Substitutions in a nanobody against a trigger factor domain protein

The starting design was a 122-residue nanobody, modelled lying across a mostly helical surface of its target, a trigger factor C-terminal domain-containing protein from Nitrospirota. All binding outcomes here, like the structures behind them, were computed rather than measured.

Target sequence: MTRLKVEAKDNKEVSQLMQSAIQAEIKRIEIGLNSTNRIIAEFEKKYGISSEKFVKDFAVGDLKGKDEEYAKWADALKLKKRMEDDLKKLKEVEIENVSFFRG

Starting nanobody: QVQLVESGGGLVQAGGSLRLSCAASGSISNIASTGWYRQAPGKQRELVAVIFRNGKLTYADSVEGRSTISSDNAKNTVYLQLSSLKPEDTAVYYCNAMQRRGGDGPRFEDYWGQGTQVTVSS

The predicted pose of the binder on its target:
């Protein structure tokens, strides 16, 4: 769990804007995942193997001299993992308003 | 807890239209967004459309211009109107609600319906 502390004169309004921005970013990333998943699915369909098998076999096999297409598949899988990790982090953010003056 | 019940799915010919409904019940305070996702066989679930509490709308590129998301807050219901349907729109459509939570728990919590099948024949 990640907490963001907001300390400002208008911290309720700033907190609401930050929450809205985080939510919008979550949905933006989900839209990007739509596209990345379609790219991955097309590779899996084209080569008739799962991405799990692709990663396992090419981690053991030789990728040197292979065409740009195999690199694109691997990059899409890395991007997907990054996006999924970012979604998890953003969904765990909690915003806490902190009094500007204690007391 | 938030319960979501989808309805309105079915079999339709290409070029046709469907209106999906998602009724929300239970502890529905602080829902920040309600949206529709879909999952075709052998594919990952993807976002279709979202309506935020402030009224902002977001659509996936694949359905932009062919879909409209709307809400009826008096009925706690969100609708997805799909038109000009294509065979690639065939999927189970799921309603999702993101609830904003305070305290020590997760900041946003997702709730899902059981899904409604949409099948578009060519």
């Amino acid at each position: 769990m990640t907490r963001l502390k907001v300390e400002a004169k208008d911290n309720k309004e700033v907190s609401q804007l930050m929450q809205s921005a985080i939510q919008a970013e979550i949905k933006r990333i989900e839209i990007g995942l739509n596209s990345t998943n379609r790219i991955i699915a097309e590779f899996e369909k084209k080569y008739g193997i799962s991405s799990e098998k692709f990663v396992k076999d090419f981690a053991v096999g030789d990728l040197k001299g292979k065409d740009e297409e195999y690199a694109k598949w691997a990059d899409a899988l890395k991007l997907k993992k990054r996006m999924e990790d970012d979604l998890k982090k953003l969904k765990e953010v909690e915003i806490e308003n902190v009094s500007f003056f204690r007391g | 807890q938030v319960q979501l019940v989808e309805s309105g799915g079915g079999l339709v010919q290409a070029g046709g239209s469907l209106r999906l409904s998602c009724a929300a019940s239970g502890s529905i305070s602080n829902i920040a967004s309600t949206g529709w996702y879909r999952q075709a066989p052998g594919k990952q679930r993807e976002l279709v459309a979202v309506i935020f509490r402030n009224g902002k709308l977001t659509y996936a590129d694949s359905v932009e211009g062919r879909s409209t998301i709307s809400s009826d807050n008096a009925k706690n219901t969100v609708y997805l109107q799909l038109s000009s349907l294509k065979p690639e729109d065939t999927a189970v459509y799921y309603c999702n609600a993101m609830q904003r939570r305070g305290g020590d728990g997760p900041r946003f919590e997702d709730y899902w319906g059981q899904g409604t099948q949409v099948t578009v024949s060519s």

Numbering runs sequentially along each chain and follows no antibody scheme. The binder's framework residues Tyr37, Gln44, Glu46 and Leu47 lay along the target helix from Lys27 to Arg38. Its CDR1 Ser33 hydrogen-bonded to target Gln23, while Val50 and Phe52 of CDR2 rested against target Lys27. In CDR3, Met98, Arg100 and Phe108 met the helix between Gln19 and Ile26, and the backbones of Arg107 and Phe108 paired with that of target Lys91. Each mutant was made from, and compared with, the best design so far, called the incumbent.

The first mutant combined A32G, S33I and G105S, and against the starting design its predicted binding was far weaker. Binder Ala32 and Gly105 had only grazed the target, whereas Ser33 had hydrogen-bonded to target Gln23, which an isoleucine side chain cannot do. That was a plausible cause, but the mutant could not be placed reliably on the target, and the substitutions were not separated.

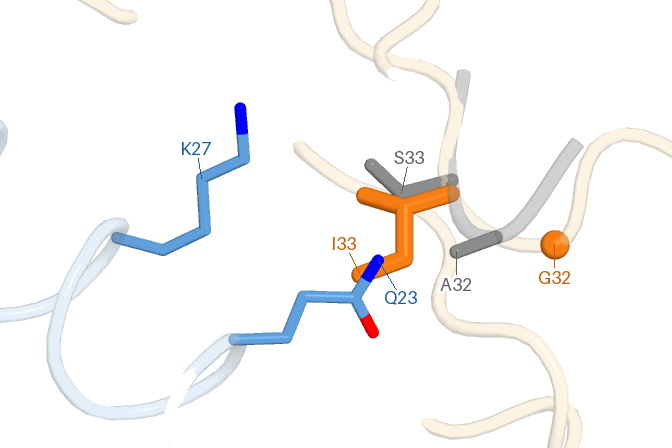
S33I and A32G laid onto the starting pose, with old side chains in gray, new ones in orange, and target Gln23 and Lys27 in blue. Each close-up shows one of several predicted models, with close polar atoms joined by dashes; the text counts only contacts that most of the models share.

Due to Q99R, the predicted interaction was reinforced. This CDR3 position made no consistent contact with the target as either glutamine or the longer, positively charged arginine, so the contacts did not explain the gain. The mutant became the incumbent.

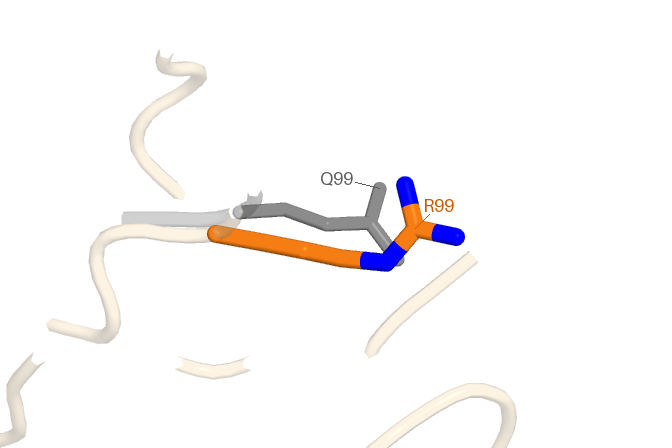
Q99R, with no target residue near enough to be drawn.

When the binder took on N30S, T58V and R100Y, the result was an improvement in predicted binding. In CDR3, Arg100 had leaned on and hydrogen-bonded to target Gln19. Tyr100 gave up that bond but kept the packing, and also lay against target Ile95 and hydrogen-bonded to its backbone. Binder Phe108 gained contact with target Gln19 as well. In CDR2, Val58 met target Ile31 as threonine had, with a methyl replacing the hydroxyl, a reasonable match for a nonpolar neighbour. CDR1 position 30 stayed out of the interface. Tyrosine's ring and hydroxyl offered the most visible explanation, but no substitution was isolated, and all three were carried forward.

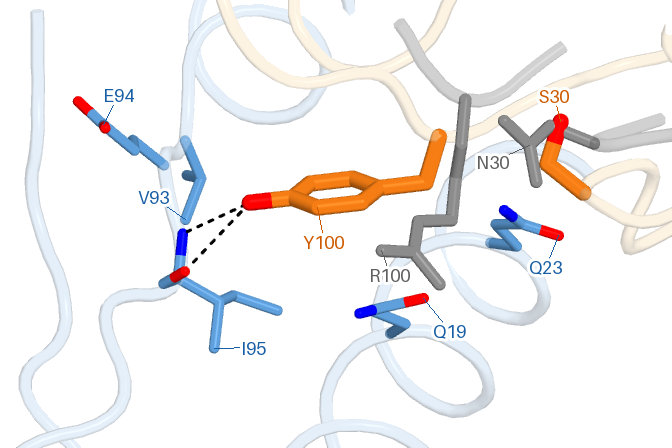
R100Y and N30S, with target Gln19, Gln23, Val93, Glu94 and Ile95.

According to the prediction, K56F made the binder far worse at holding the target. Neither lysine nor phenylalanine at this CDR2 position engaged the target steadily, yet the binder moved, and its Gln44 lost contact with target Asn37. Exchanging a flexible, charged side chain for an aromatic ring presumably acted indirectly. The incumbent stayed.

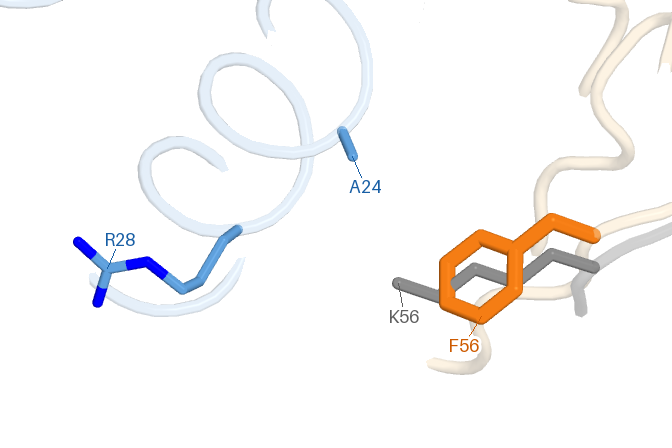
K56F, with target Ala24 and Arg28.

As for the mutant carrying S30G, F52L and P106R, it was predicted to bind about as well as the incumbent. Binder Leu52 still touched target Gln23 and Ala24 but lacked the ring's contact with Lys27. In CDR3, Arg106 hydrogen-bonded to the backbone of target Ile95, where proline had made no lasting contact, and Gly30 remained uninvolved. Target Gln23 gained packing and a backbone hydrogen bond from binder Ala32 but lost binder Phe108. Gains and losses may have cancelled, and nothing was kept.

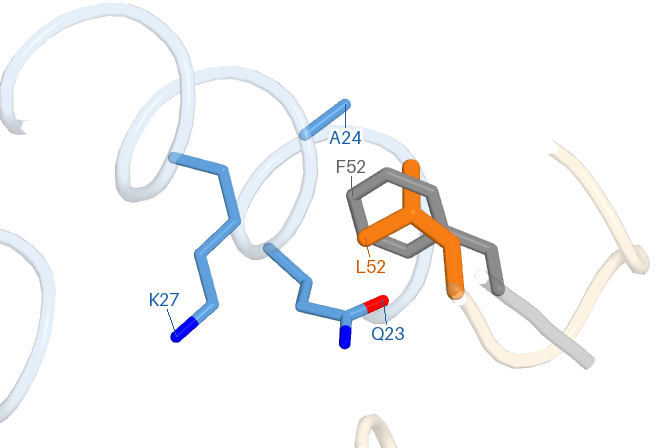
F52L, with target Gln23, Ala24 and Lys27.

Once P106R was introduced alone, the modelled interaction persisted essentially unaltered. This time the arginine merely brushed target Val93, Glu94, Ile95 and Asn97, with no hydrogen bond. Bringing a long, flexible side chain near the target's strand was apparently not enough, and the binder kept Pro106.

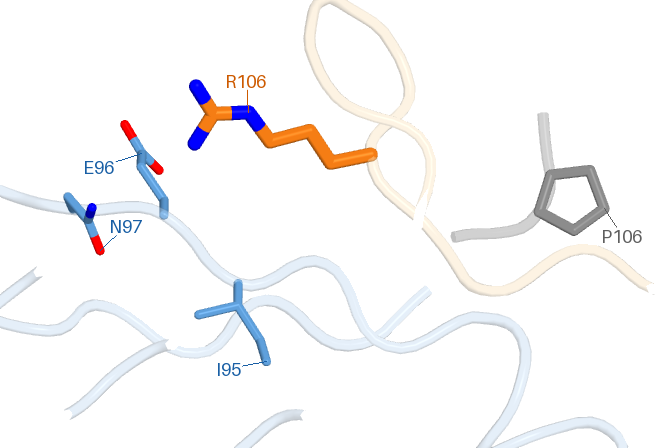
P106R, with the earlier binder laid onto the new pose beside target Ile95, Glu96 and Asn97.

Set against the incumbent, F108Q was predicted to be far weaker. Binder Phe108 had nestled among target Gln19, Ile22, Gln23, Ile26 and Lys91 while pairing with the Lys91 backbone. The polar glutamine held none of these contacts. Binder Met98 also lost target Ile26, and binder Tyr100 lost its bond to target Ile95. New CDR1 and framework contacts did not compensate, suggesting that the ring anchored much of CDR3. Phenylalanine was retained.

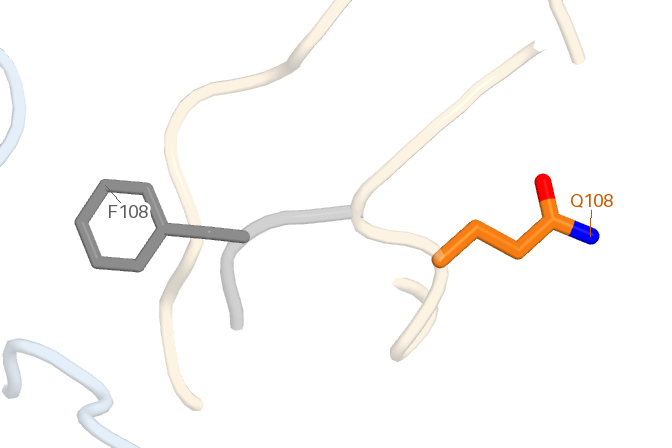
F108Q, with the earlier binder laid onto the new pose and no target residue close enough to draw.

Due to F52L, Y100L and F108L together, the predicted interaction was severely undermined. Each aromatic residue became a smaller leucine. Binder Leu52 kept only target Lys27, binder Leu100 only target Gln19, and binder Leu108 only target Ile22 and Gln23. The hydrogen bonds to the target backbone at Lys91 and Ile95 disappeared. Since F52L had been tolerated in another combination, the CDR3 changes were the likelier cause. All three were dropped.

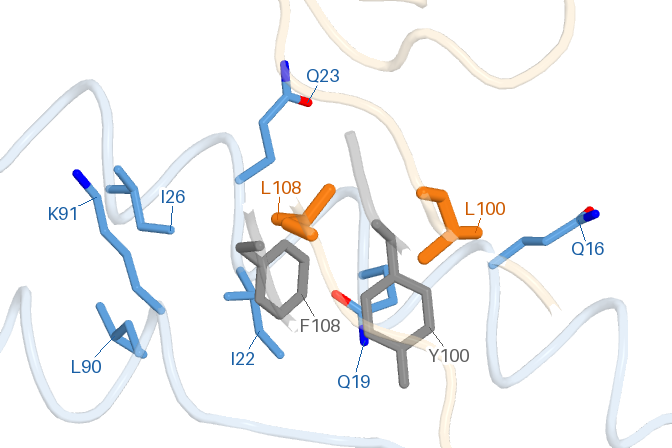
F108L and Y100L, with target residues including Gln19, Ile22, Gln23, Ile26 and Lys91.

Giving the binder A32I resulted in a large loss of predicted binding. Ala32 in CDR1 had sat just within reach of target Gln23, and with isoleucine no dependable complex emerged. A bulky, branched side chain may not have fitted there, or may have distorted the loop. The incumbent stood.

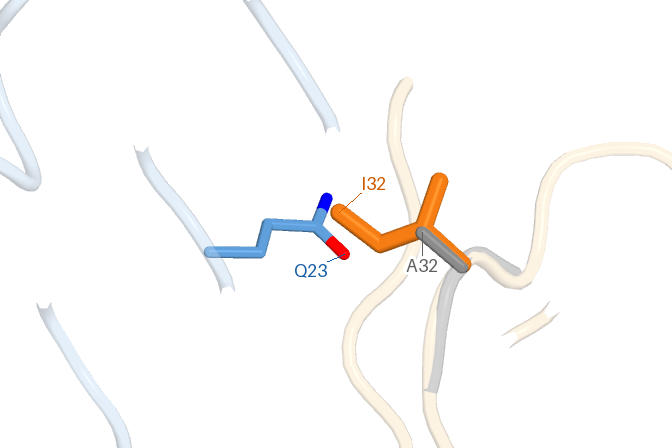
A32I laid onto the incumbent's pose, with target Gln23.

According to the prediction, K56M, M98R and P106W made the binder much worse at holding the target, and its placement became uncertain. Of the original residues, only binder Met98 had a steady partner, target Ile26. A charged arginine would be expected to suit that nonpolar surface poorly, although the other substitutions could have contributed. None was kept.

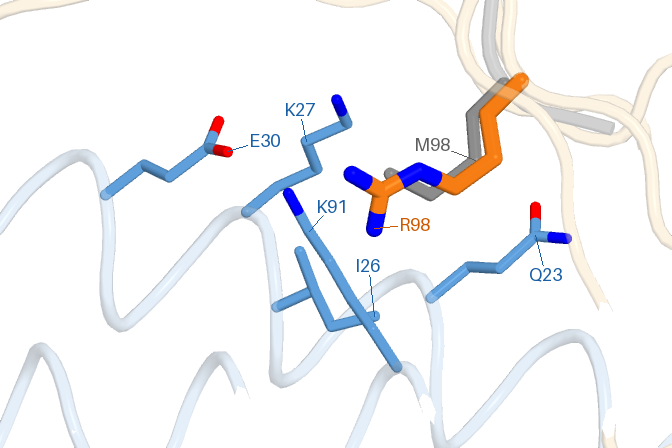
M98R laid onto the incumbent's pose, with target Gln23, Ile26, Lys27, Glu30 and Lys91.

The verdict on the N96S mutant was that it bound far worse in the model. Asn96, at the base of CDR3, had only skimmed target Lys27, yet the shorter serine left the binder without a trustworthy pose. So light a contact hardly explained the loss, and the asparagine, which was retained, may have supported the loop's shape.

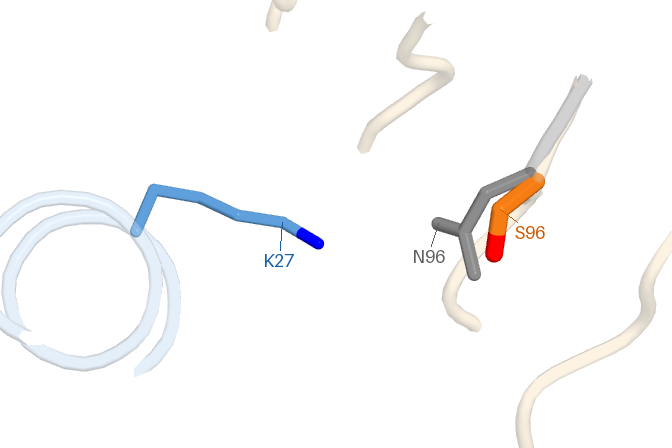
N96S laid onto the incumbent's pose, with target Lys27.

Once S30G was introduced by itself, the predicted interaction remained about the same. Neither serine nor glycine at this CDR1 position held on to the target, consistent with a tolerant site outside the interface. The binder kept Ser30.

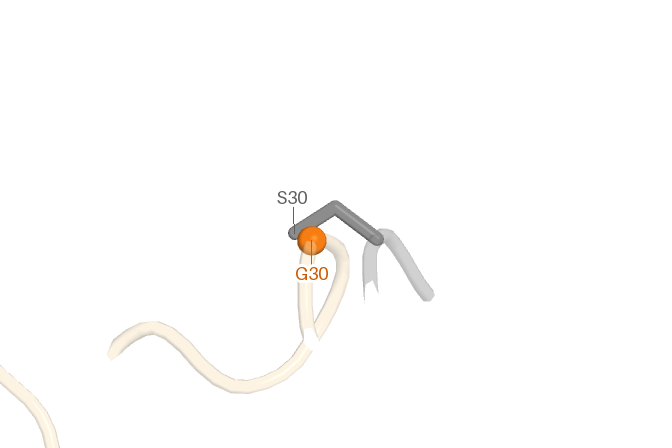
S30G, with no target residue within drawing distance.

Compared with the incumbent, the combination of S33A, F52W and P106F was far weaker in the prediction and gave no convincing bound arrangement. Binder Ser33, by then only lightly touching target Gln23 and Lys27, lost its hydroxyl. Binder Phe52, which had fitted against target Gln23, Ala24 and Lys27, became a larger ring that may have crowded the helix. Replacing Pro106 could also have altered CDR3. The cause remained unresolved, and the mutant was set aside.

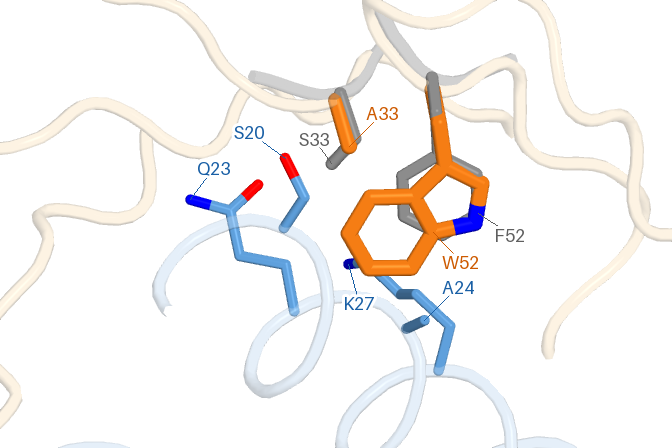
F52W and S33A laid onto the incumbent's pose, with target Ser20, Gln23, Ala24 and Lys27.

Due to A32G alone, the predicted interaction was reinforced. Glycine, like alanine, scarcely reached target Gln23, but binder Ser33 now hydrogen-bonded to that residue through both backbone and side chain. Binder Asn96 also bonded to target Lys27, while binder Glu46 lost its packing on target Asn34. Removing the methyl may have let CDR1 settle against the helix, which would also fit the poor result with isoleucine. This mutant became the incumbent. A32G had also been in the first mutant, so that loss probably involved S33I or G105S, though the surrounding sequence differed.

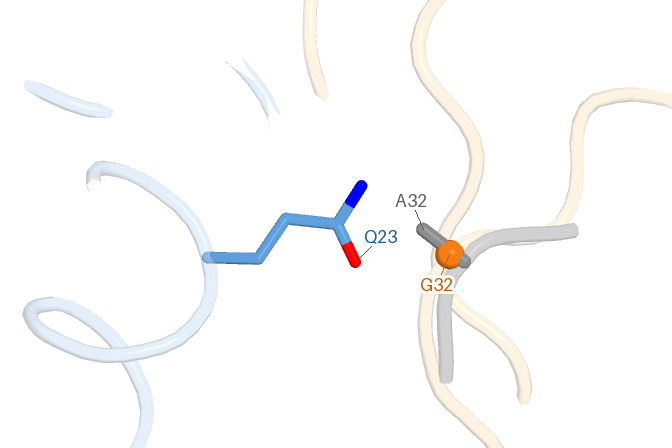
A32G, with target Gln23.

When the binder took on Y100K, the result was a loss of predicted binding. Lysine still lay against target Gln19 but supplied neither the packing nor the hydrogen bond at target Ile95. Binder Ser33 also lost its bonds to target Gln23, and binder Arg107 its contact with target Glu92. Like arginine and leucine before it, lysine failed to bridge helix and strand, which appeared to be tyrosine's advantage. Tyr100 stayed.

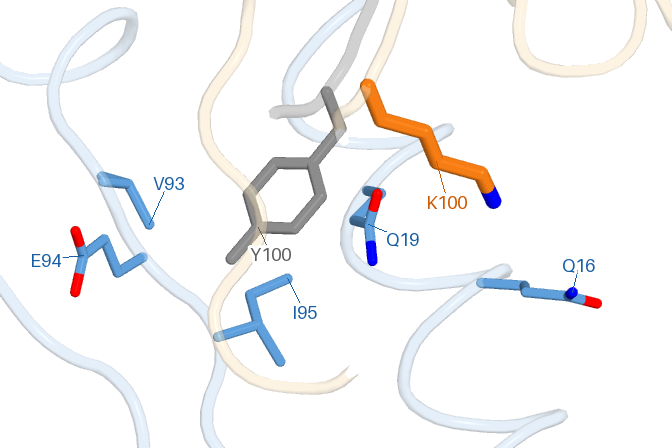
Y100K, with target Gln16, Gln19, Val93, Glu94 and Ile95.

According to the prediction, M98Y left the binder far worse at holding the target. Methionine had fitted against target Gln23 and Ile26. Tyrosine kept the former and hydrogen-bonded to target Gln19, but lost Ile26. The binder shifted, and despite some new contacts its Ser33 no longer bonded to target Gln23. The rigid ring probably could not occupy the space that flexible methionine had filled, and the substitution was rejected.

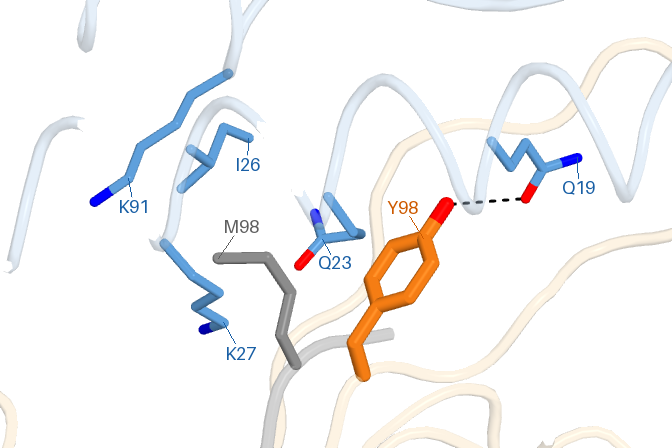
M98Y, with target Gln19, Gln23, Ile26, Lys27 and Lys91.

The best design overall carried N30S, A32G, T58V, Q99R and R100Y. It was predicted to bind far better than the starting design, with a confidently modelled interface.

Final nanobody: QVQLVESGGGLVQAGGSLRLSCAASGSISSIGSTGWYRQAPGKQRELVAVIFRNGKLVYADSVEGRSTISSDNAKNTVYLQLSSLKPEDTAVYYCNAMRYRGGDGPRFEDYWGQGTQVTVSS

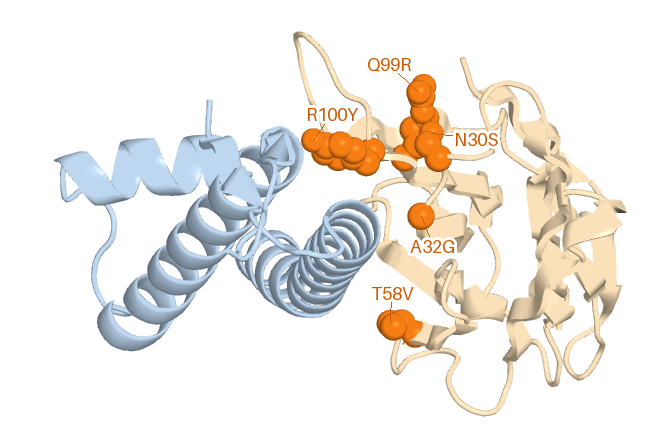
The whole final complex, with the target in pale blue, the binder in pale orange, and side chains that differ from the start as orange spheres.

Taken together, the predictions favored a CDR3 that joined the target's helix to its Lys91 to Ile95 segment. That meant an aromatic Phe108 against target Ile22 and Ile26, a Tyr100 spanning target Gln19 and Ile95, and a flexible, nonpolar Met98. Backbone pairing from binder Arg107 and Phe108 and a salt bridge from binder Asp110 held target Lys91. Arginine was preferred at binder position 99, for reasons the contacts did not reveal.

Along the helix, the predictions favored a minimal Gly32 in the binder, with its polar Ser33 and Asn96 bonding to target Gln23 and Lys27 respectively. Binder Tyr37, Leu47, Val50, Phe52 and Val58 supplied further aromatic and aliphatic packing, while S30G and P106R offered no predicted gain. The changes to avoid were bulk at binder position 32, serine at 96, an aromatic ring at 56 or 98, and loss of the ring at 100 or 108.